# Shaping a nanobody against the chaperone Skp

The starting design is a 118-residue nanobody that sits against a mostly helical surface of the outer membrane chaperone Skp (OmpH) from Hirschia. Structures and binding outcomes here are all predictions from modeled complexes, not measurements.

Target: MSLKKLIVAFSTLFLLSPAVMQATAQTNVIVIDQAKIMTQSKAGKDVTKKLNNIAEQINKELKPSADSLQAEGQSLQTTLAPLNQNAIAQDKALVTRIQNFEKRRVELQKTQQKRAAELELTRRDAWQKFFVALEPALQAAITETSADIVIDRSSTIHTGEGVDQTDLIISKLDASTPTISVTKQSLPVPKN

Starting nanobody: QVQLQESGGGLVQPGGSLRLSCIASGRTSSIAIMGWFRQVPGKERTFVSGIGLLLGFTYYVNSVKGRFTISRDRAKNTVYLQMNSLKPEDTAVYYCAAKDSSGKLTYWGQGTQVTVSS

The predicted pose of the binder on its target:
């Protein structure tokens, strides 16, 4: 039986044009929780741990000066309590001691402000590295899910369970970049 | 299967500016980060700057912050490094680099020489 005889028998079927099927575009939207990625990924935990260690180191470095200044302040308060202003003003050694205490207090405050600003720069630098490292994981998740749109969870009112891909991104980030190097930032500050 | 082509290197006086370009071709959908490294003879290749192609996050090594600016043109698959206030220590071969979706550094350009000399 030849195919040509079947073609003639299908002449009425040939007049039935195939229906043009309009493909409906399916928009694939995924939701990610950036805050969860920062707090629960290995890289995010590593950044947080290293920043906390730096903050703790700064406190340890400043503690001797802070304790010494507090002790001098208490000693001065005790020494000054029975004295009037005239007695204080006539005691040159006491006046010098008060002036040195105030100078040390101002210097410690400036050092504390500088170290706090340096820690904030270090925090910003570390999280910039983290977000650069996140790019491949996000790209891989977009490719795997065929996502057309990615929305952060903080920008949504409602998300169904099937659209949240946060754990997928964390899994990919943990595989590619489990740690982030943290570089201490310095301020060169001779001000006033 | 990604090819990277740098351009824009050259000789410049201290304080001068150069703009490096890197055009990506081939299977560019597989790349996630592009950036720049530099190498001084006798030393290891070191990171300079990077940019995420999807979200545009940037990062710079401290020695170039405030002087160099990385940017992208997504339509042209091109990354730029604007280098201002150039110093003699910026003299190096500058390499364009790209990381794929796995997060590994996969592709390199041939490099372009930047020389900062009076």
């Amino acid at each position: 039986m030849s195919l040509k005889k079947l073609i003639v028998a299908f002449s009425t079927l040939f007049l039935l044009s195939p229906a043009v099927m309009q493909a409906t575009a399916q928009t694939n939207v995924i939701v990610i929780d950036q805050a969860k990625i920062m707090t629960q990924s290995k890289a995010g935990k590593d950044v947080t741990k290293k920043l906390n260690n730096i903050a703790e180191q700064i406190n340890k470095e400043l503690k001797p000066s802070a304790d010494s200044l507090q002790a001098e302040g208490q000693s001065l308060q005790t020494t000054l309590a029975p004295l009037n202003q005239n007695a204080i003003a006539q005691d040159k050694a006491l006046v010098t001691r008060i002036q040195n205490f105030e100078k040390r207090r101002v210097e410690l405050q400036k050092t504390q402000q500088k170290r706090a600003a340096e820690l904030e720069l270090t925090r910003r630098d570390a999280w910039q590295k983290f977000f650069v490292a996140l790019e491949p994981a996000l790209q891989a998740a977009i490719t795997e899910t065929s996502a057309d749109i990615v929305i952060d969870r903080s920008s949504t009112i409602h998300t169904g369970e099937g659209v949240d891909q946060t754990d997928l991104i964390i899994s990919k980030l943990d595989a590619s970049t489990p740690t982030i190097s943290v570089t201490k930032q310095s301020l060169p500050v001779p001000k006033n | 299967q990604v090819q990277l082509q740098e351009s824009g290197g050259g000789l410049v006086q201290p304080g001068g500016s150069l703009r490096l370009s890197c055009i990506a071709s081939g299977r560019t959908s597989s790349i996630a980060i592009m950036g720049w490294f530099r190498q001084v003879p006798g030393k290891e290749r070191t990171f300079v700057s990077g940019i995420g192609l999807l979200l545009g996050f940037t990062y710079y090594v401290n020695s170039v912050k405030g002087r160099f600016t990385i940017s992208r043109d997504r339509a042209k698959n091109t990354v730029y490094l604007q280098m201002n206030s150039l110093k003699p220590e910026d003299t190096a071969v500058y390499y364009c680099a790209a990381k794929d979706s796995s997060g590994k550094l996969t592709y390199w350009g041939q490099g372009t020489q930047v020389t900062v000399s009076s």

Numbering runs sequentially along each chain, with no antibody scheme. In the binder's CDR1, A32 rests on the target's P136, and I33 covers V132, E135 and P136. In CDR2, L54 and L55 make backbone hydrogen bonds to the target's E135 and lean on L138, F57 meets F131, and Y59 hydrogen-bonds to D125. CDR3 reaches the target's A140 through S101. From the framework, N62 hydrogen-bonds to the target's Q185 and K65 forms a salt bridge with D125.

Each trial makes replacements in the baseline, the best design so far, and is compared with it.

## Trial 1: L54R+S101V+G103V

Q: What does a CDR2 arginine do alongside two CDR3 valines?

A: The variant ranks lower. R54 keeps the backbone bond to the target's E135 but trades nonpolar contact with L138 for a hydrogen bond to Q139. V101 shifts from the target's A140 to Q139, and V103 settles against P136. Losing the leucine pairing may outweigh these gains, though no replacement is isolated.

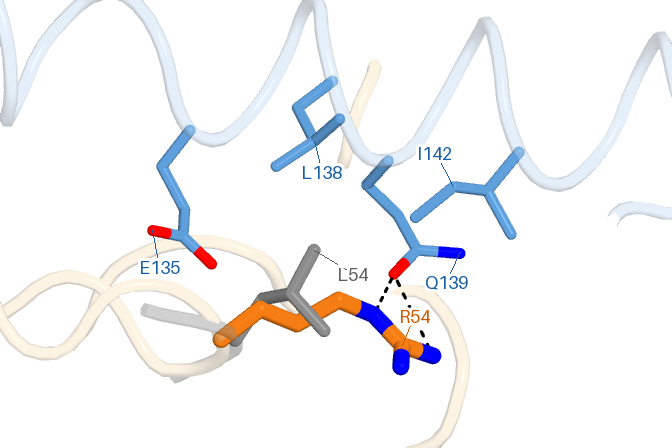
L54R near the target's E135, L138, Q139 and I142, with the old side chain gray, the new one orange and target residues blue. In every panel, a dashed line is a polar contact in that particular model; only those that persist from model to model count as bonds in the text.

## Trial 2: L53I+L55Y

Q: How do isoleucine and tyrosine fare in place of two CDR2 leucines?

A: They are predicted to bind worse. Position 53 still only grazes the target's E135, and Y55 keeps the leucine's contacts with E135 and L138. The binder's S29 and L54 even gain contacts with Q139, so the contacts leave this decline unexplained.

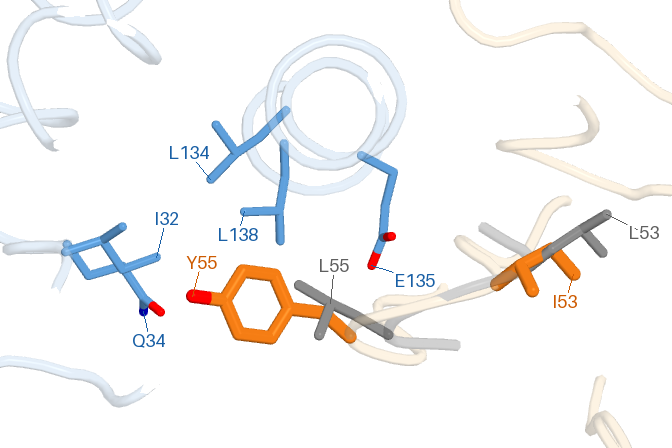
L55Y and L53I with the target's Q34, L134, E135 and L138.

## Trial 3: G52N+S101H

Q: What follows from enlarging small residues in CDR2 and CDR3?

A: This pair scores far below the baseline. G52 sat at the edge of the target's E135 and S101 against A140, but the variant cannot be placed reliably. Crowding at either site is possible.

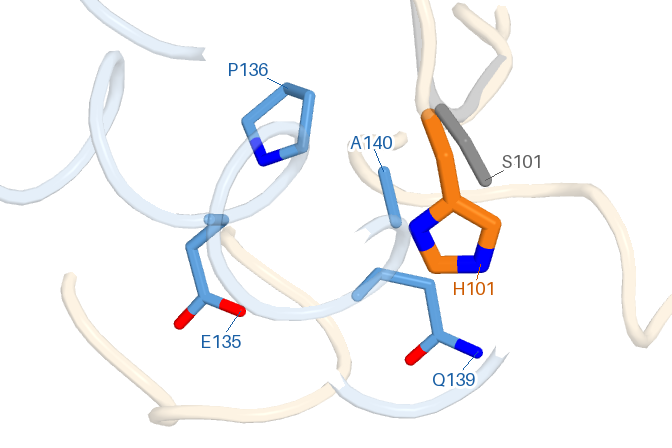
S101H, laid onto the baseline pose, near the target's P136, Q139 and A140.

## Trial 4: L55D

Q: How does aspartate serve at CDR2 position 55?

A: It is expected to reduce affinity sharply, and the binding arrangement becomes uncertain. L55 lay against the target's E135 and L138. A short, strongly polar side chain may fit poorly between an acid and a leucine, with charge repulsion perhaps adding to the cost.

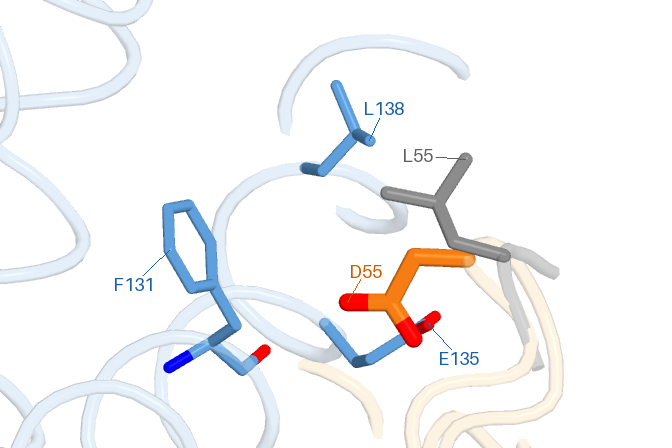
L55D, overlaid on the baseline pose, with the target's F131, E135 and L138.

## Trial 5: G52H

Q: What happens when CDR2's G52 becomes histidine?

A: The design ranks far lower, with no dependable placement. Glycine hardly met the target's E135, yet both variants that replace it fare badly. The loop may need its small size or backbone freedom.

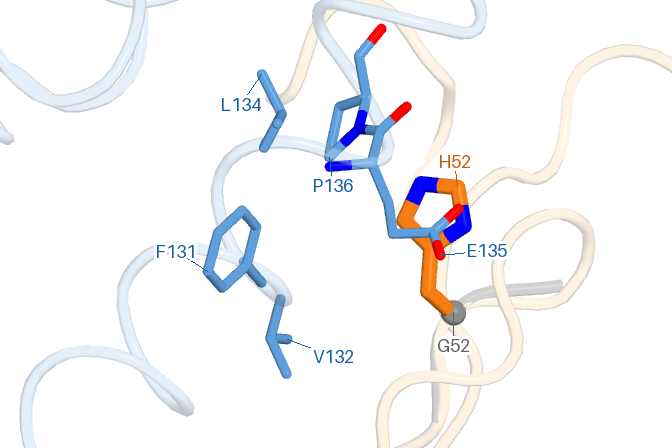
G52H, set onto the baseline pose, near the target's F131, V132, E135 and P136.

## Trial 6: F57W+D100E

Q: What comes of a larger CDR2 ring and a longer CDR3 acid?

A: Together they are predicted to destabilize the complex. W57 meets the target's F131 just as phenylalanine did, while E100 loses aspartate's faint touch on P136. The binder's L53 gains a backbone bond to E135. The bigger ring finds no new partner, but the contacts offer no clear cause.

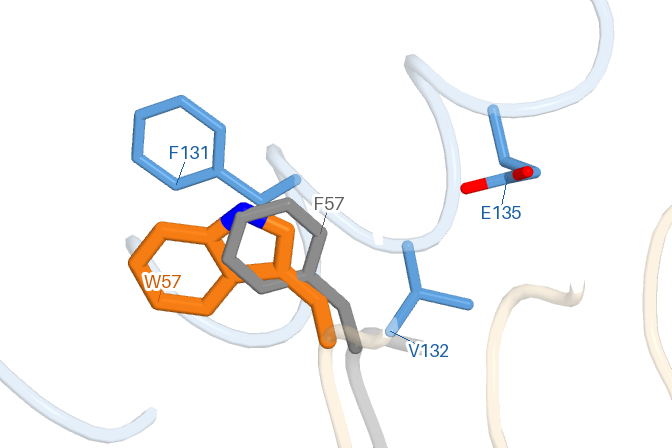
F57W beside the target's F131, V132 and E135.

## Trial 7: A32Y+L53K+S102P

Q: How does one replacement in each CDR turn out?

A: The trio is predicted to bind far worse, and its position is unresolved. A32 rested on the target's P136, while L53 and S102 were marginal contacts. Tyrosine's bulk, lysine's charge or proline's rigidity could each be responsible.

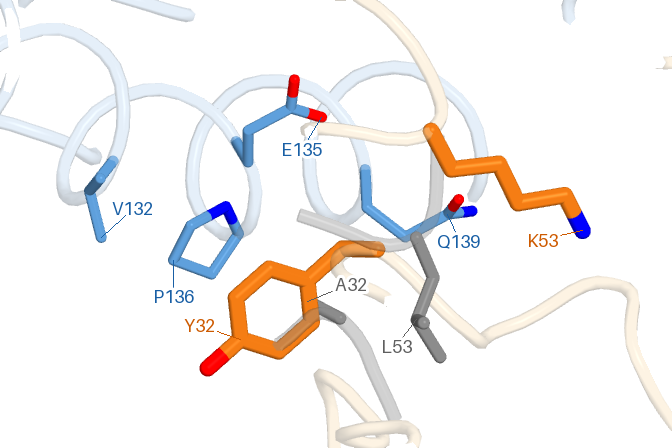
A32Y and L53K near the target's V132, E135, P136 and Q139.

## Trial 8: I33R+S101F

Q: What about arginine in CDR1 with phenylalanine in CDR3?

A: The result falls far down the ranking, without a trustworthy pose. I33 covered the target's V132, E135 and P136, a partly nonpolar patch that may suit arginine poorly. Phenylalanine could also crowd the target's A140.

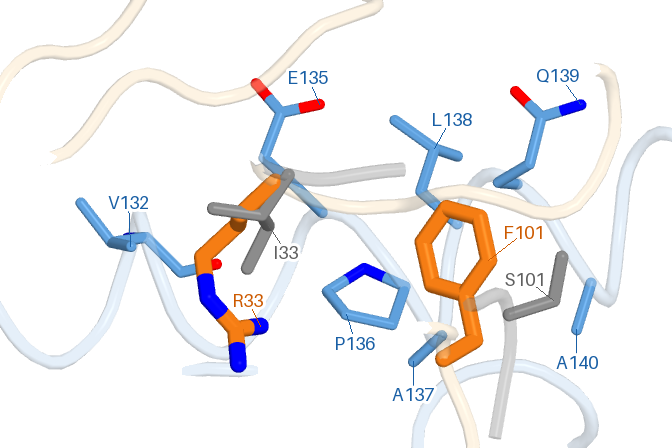
S101F and I33R, laid onto the baseline pose, near the target's V132, E135, P136 and A140.

## Trial 9: L53I+Y59W

Q: What do isoleucine and tryptophan bring to CDR2?

A: The variant scores far below the baseline and cannot be located with confidence. L53 was peripheral, whereas Y59 bonded to the target's D125 and lay along K129. Tryptophan may be too bulky there, although L53I could share the blame.

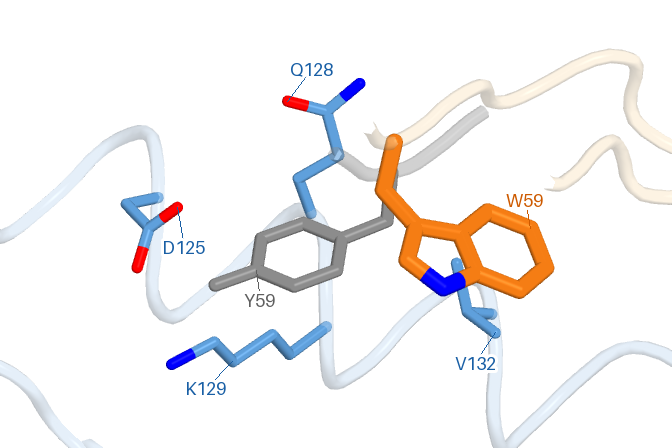
Y59W with the target's D125, Q128, K129 and V132.

## Trial 10: L55S

Q: How does serine serve at CDR2 position 55?

A: It is predicted to bind better. S55 gives up leucine's packing against the target's E135 and L138, keeps the backbone bond, and adds a side-chain hydrogen bond to E135. A small hydroxyl donor plausibly suits that carboxylate. The binder's L53 also gains a backbone bond to E135 and Y59 reaches Q128, while S101 loosens from A140. L55S enters the baseline.

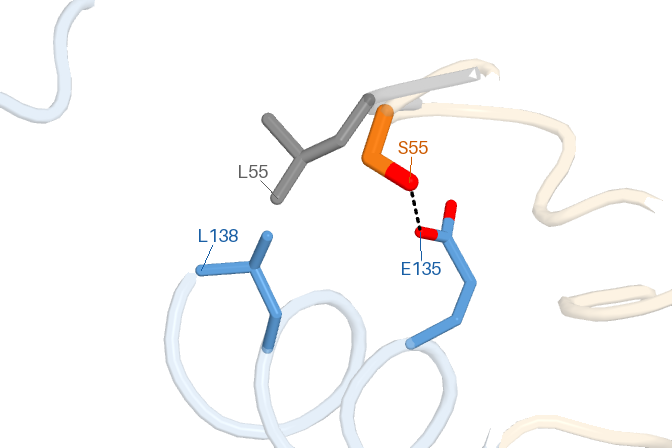
L55S beside the target's E135 and L138.

## Trial 11: F57Y+Y59N+S101E

Q: What is the effect of more polar residues at two CDR2 sites and one in CDR3?

A: The combination is expected to enhance affinity. Y57 preserves the aromatic pairing with the target's F131. N59 gives up D125 and Q128 but lies against K129 and V132. Where serine only skimmed the helix, E101 stretches along the target's Q139 and A140 and hydrogen-bonds to T143. The binder's K65 also gains a bond to Q185. Glutamate's reach may help, but the credit belongs to the set, and all three are carried forward.

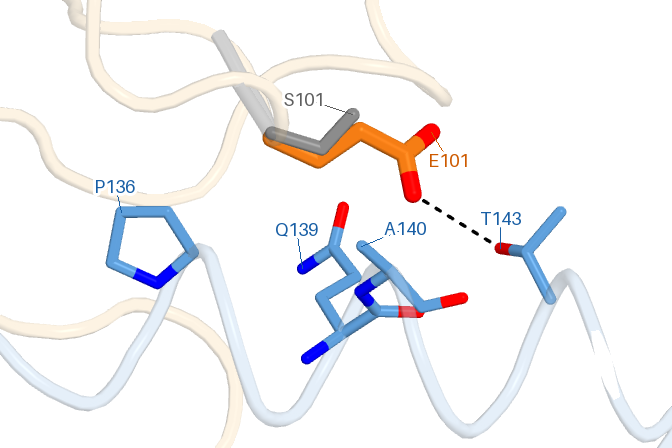
S101E with the target's P136, Q139, A140 and T143.

## Trial 12: Y57S+S102L

Q: What if CDR2 loses a ring while CDR3 gains a leucine?

A: This design ranks lower and adopts a different pose. S57 contacts the target's K129 instead of F131, and position 102, previously just brushing S176, makes a backbone bond to Q34. The ring may have helped hold the original orientation.

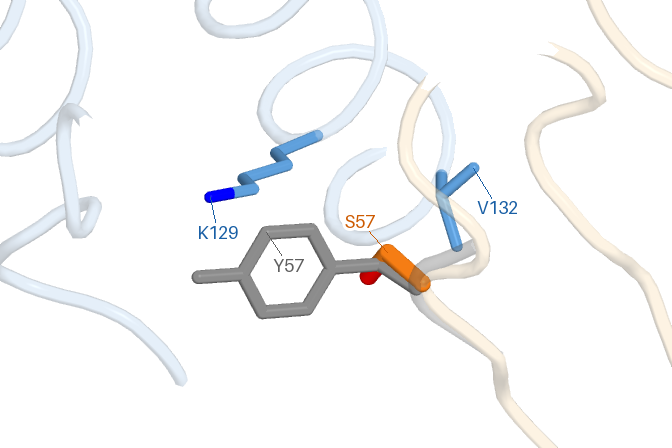
Y57S near the target's K129 and V132, with the old binder laid onto the new pose.

## Trial 13: S55L+L105N

Q: What does restoring L55 do when paired with asparagine in CDR3?

A: The pair is predicted to stabilize the complex. L55 loses serine's side-chain bond to the target's E135, retains the backbone bond and regains L138. The binder's N59 slips off V132. Position 105 has no lasting target contact before or after, so any effect there is probably indirect. Leucine's apparent reversal may reflect the changed background or L105N. Both replacements join the baseline.

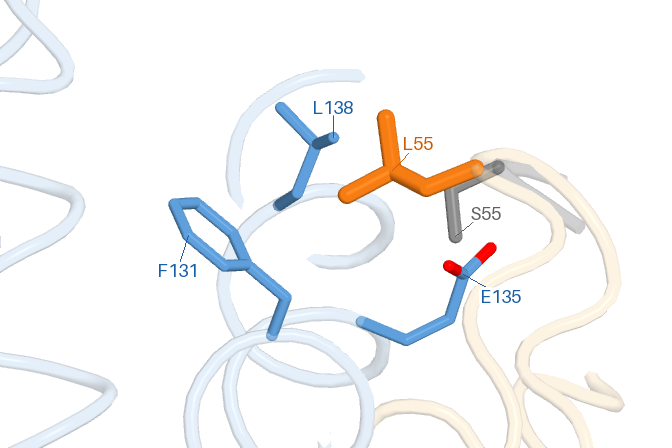
S55L with the target's F131, E135 and L138.

## Trial 14: L55N

Q: How does asparagine serve at CDR2 position 55?

A: It is predicted to bind far worse, leaving no reliable pose. L55 had bonded to the target's E135 through its backbone and rested on L138. Neutral asparagine fares like aspartate, so charge alone is an unlikely explanation. Their shared shape may fit poorly where leucine can pack and the smaller serine can hydrogen-bond.

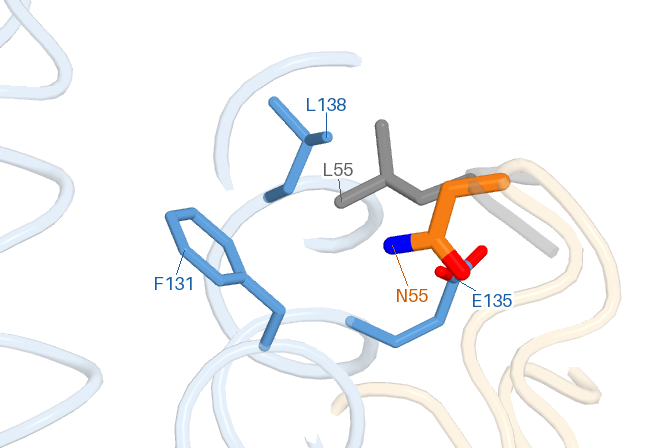
L55N, overlaid on the baseline pose, near the target's F131, E135 and L138.

## Trial 15: L54V+T58R

Q: What results from shortening one CDR2 side chain and lengthening another?

A: The variant scores below the baseline. V54 retains the contacts with the target's E135 and L138, and R58, like threonine, only skirts Q128 and V132. Around E135, the binder's L55 gains packing and G56 a backbone bond, while I33 loses contact. These mixed shifts give no clear explanation.

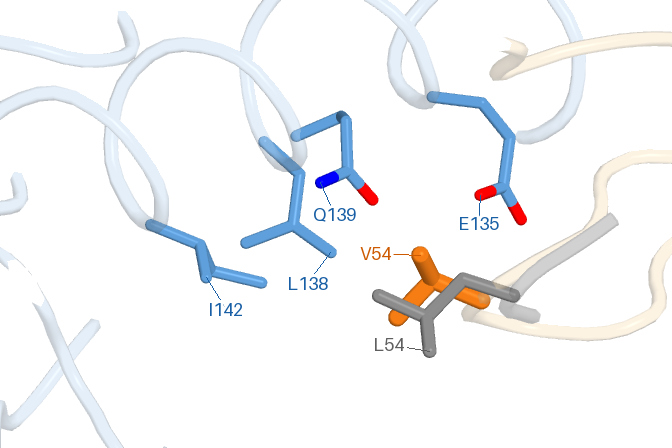
L54V beside the target's E135, L138, Q139 and I142.

## Trial 16: A32Y+Y57Q+G103V

Q: How do tyrosine in CDR1, glutamine in CDR2 and valine in CDR3 combine?

A: They are expected to reduce affinity greatly, and the placement is uncertain. A32 nestled against the target's E135, P136 and Q139, Y57 met F131, and G103 lay at the fringe. Crowding at 32 or losing the ring at 57 are plausible causes, neither tested alone.

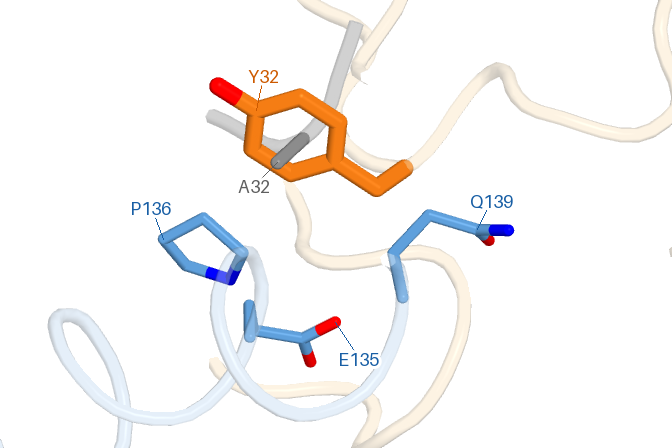
A32Y with the target's E135, P136 and Q139.

## The final design: F57Y+Y59N+S101E+L105N

The best design comes from trial 13. It ranks far higher than the start, and its interface is confidently predicted.

Final nanobody: QVQLQESGGGLVQPGGSLRLSCIASGRTSSIAIMGWFRQVPGKERTFVSGIGLLLGYTNYVNSVKGRFTISRDRAKNTVYLQMNSLKPEDTAVYYCAAKDESGKNTYWGQGTQVTVSS

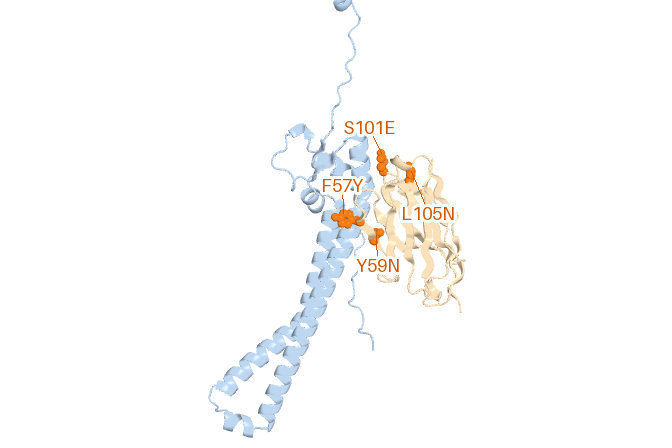
The whole final complex, with the target pale blue, the binder pale orange and side chains that differ from the start as orange spheres.

## What this target wants

The predictions favor a binder anchored on the target's E135 through the backbone of positions 53 to 55, with leucines at 54 and 55 against L138. Serine at 55, bonding to E135, is an alternative that did well in the starting background.

Around this anchor, the favored design has a small A32 and a nonpolar I33 over the target's P136, and an aromatic residue at 57 against F131. Its N59 lies along the target's K129, and E101 reaches T143, though these two were introduced only together with Y57. Framework N62 and K65 supply polar links to the target's Q185, and K65 pairs with D125.

The clearest things to avoid are histidine in place of G52 and aspartate or asparagine at 55. Combined replacements also caution, less firmly, against bulk at 32, arginine at 33, tryptophan at 59, rings at 101 and removing the ring at 57.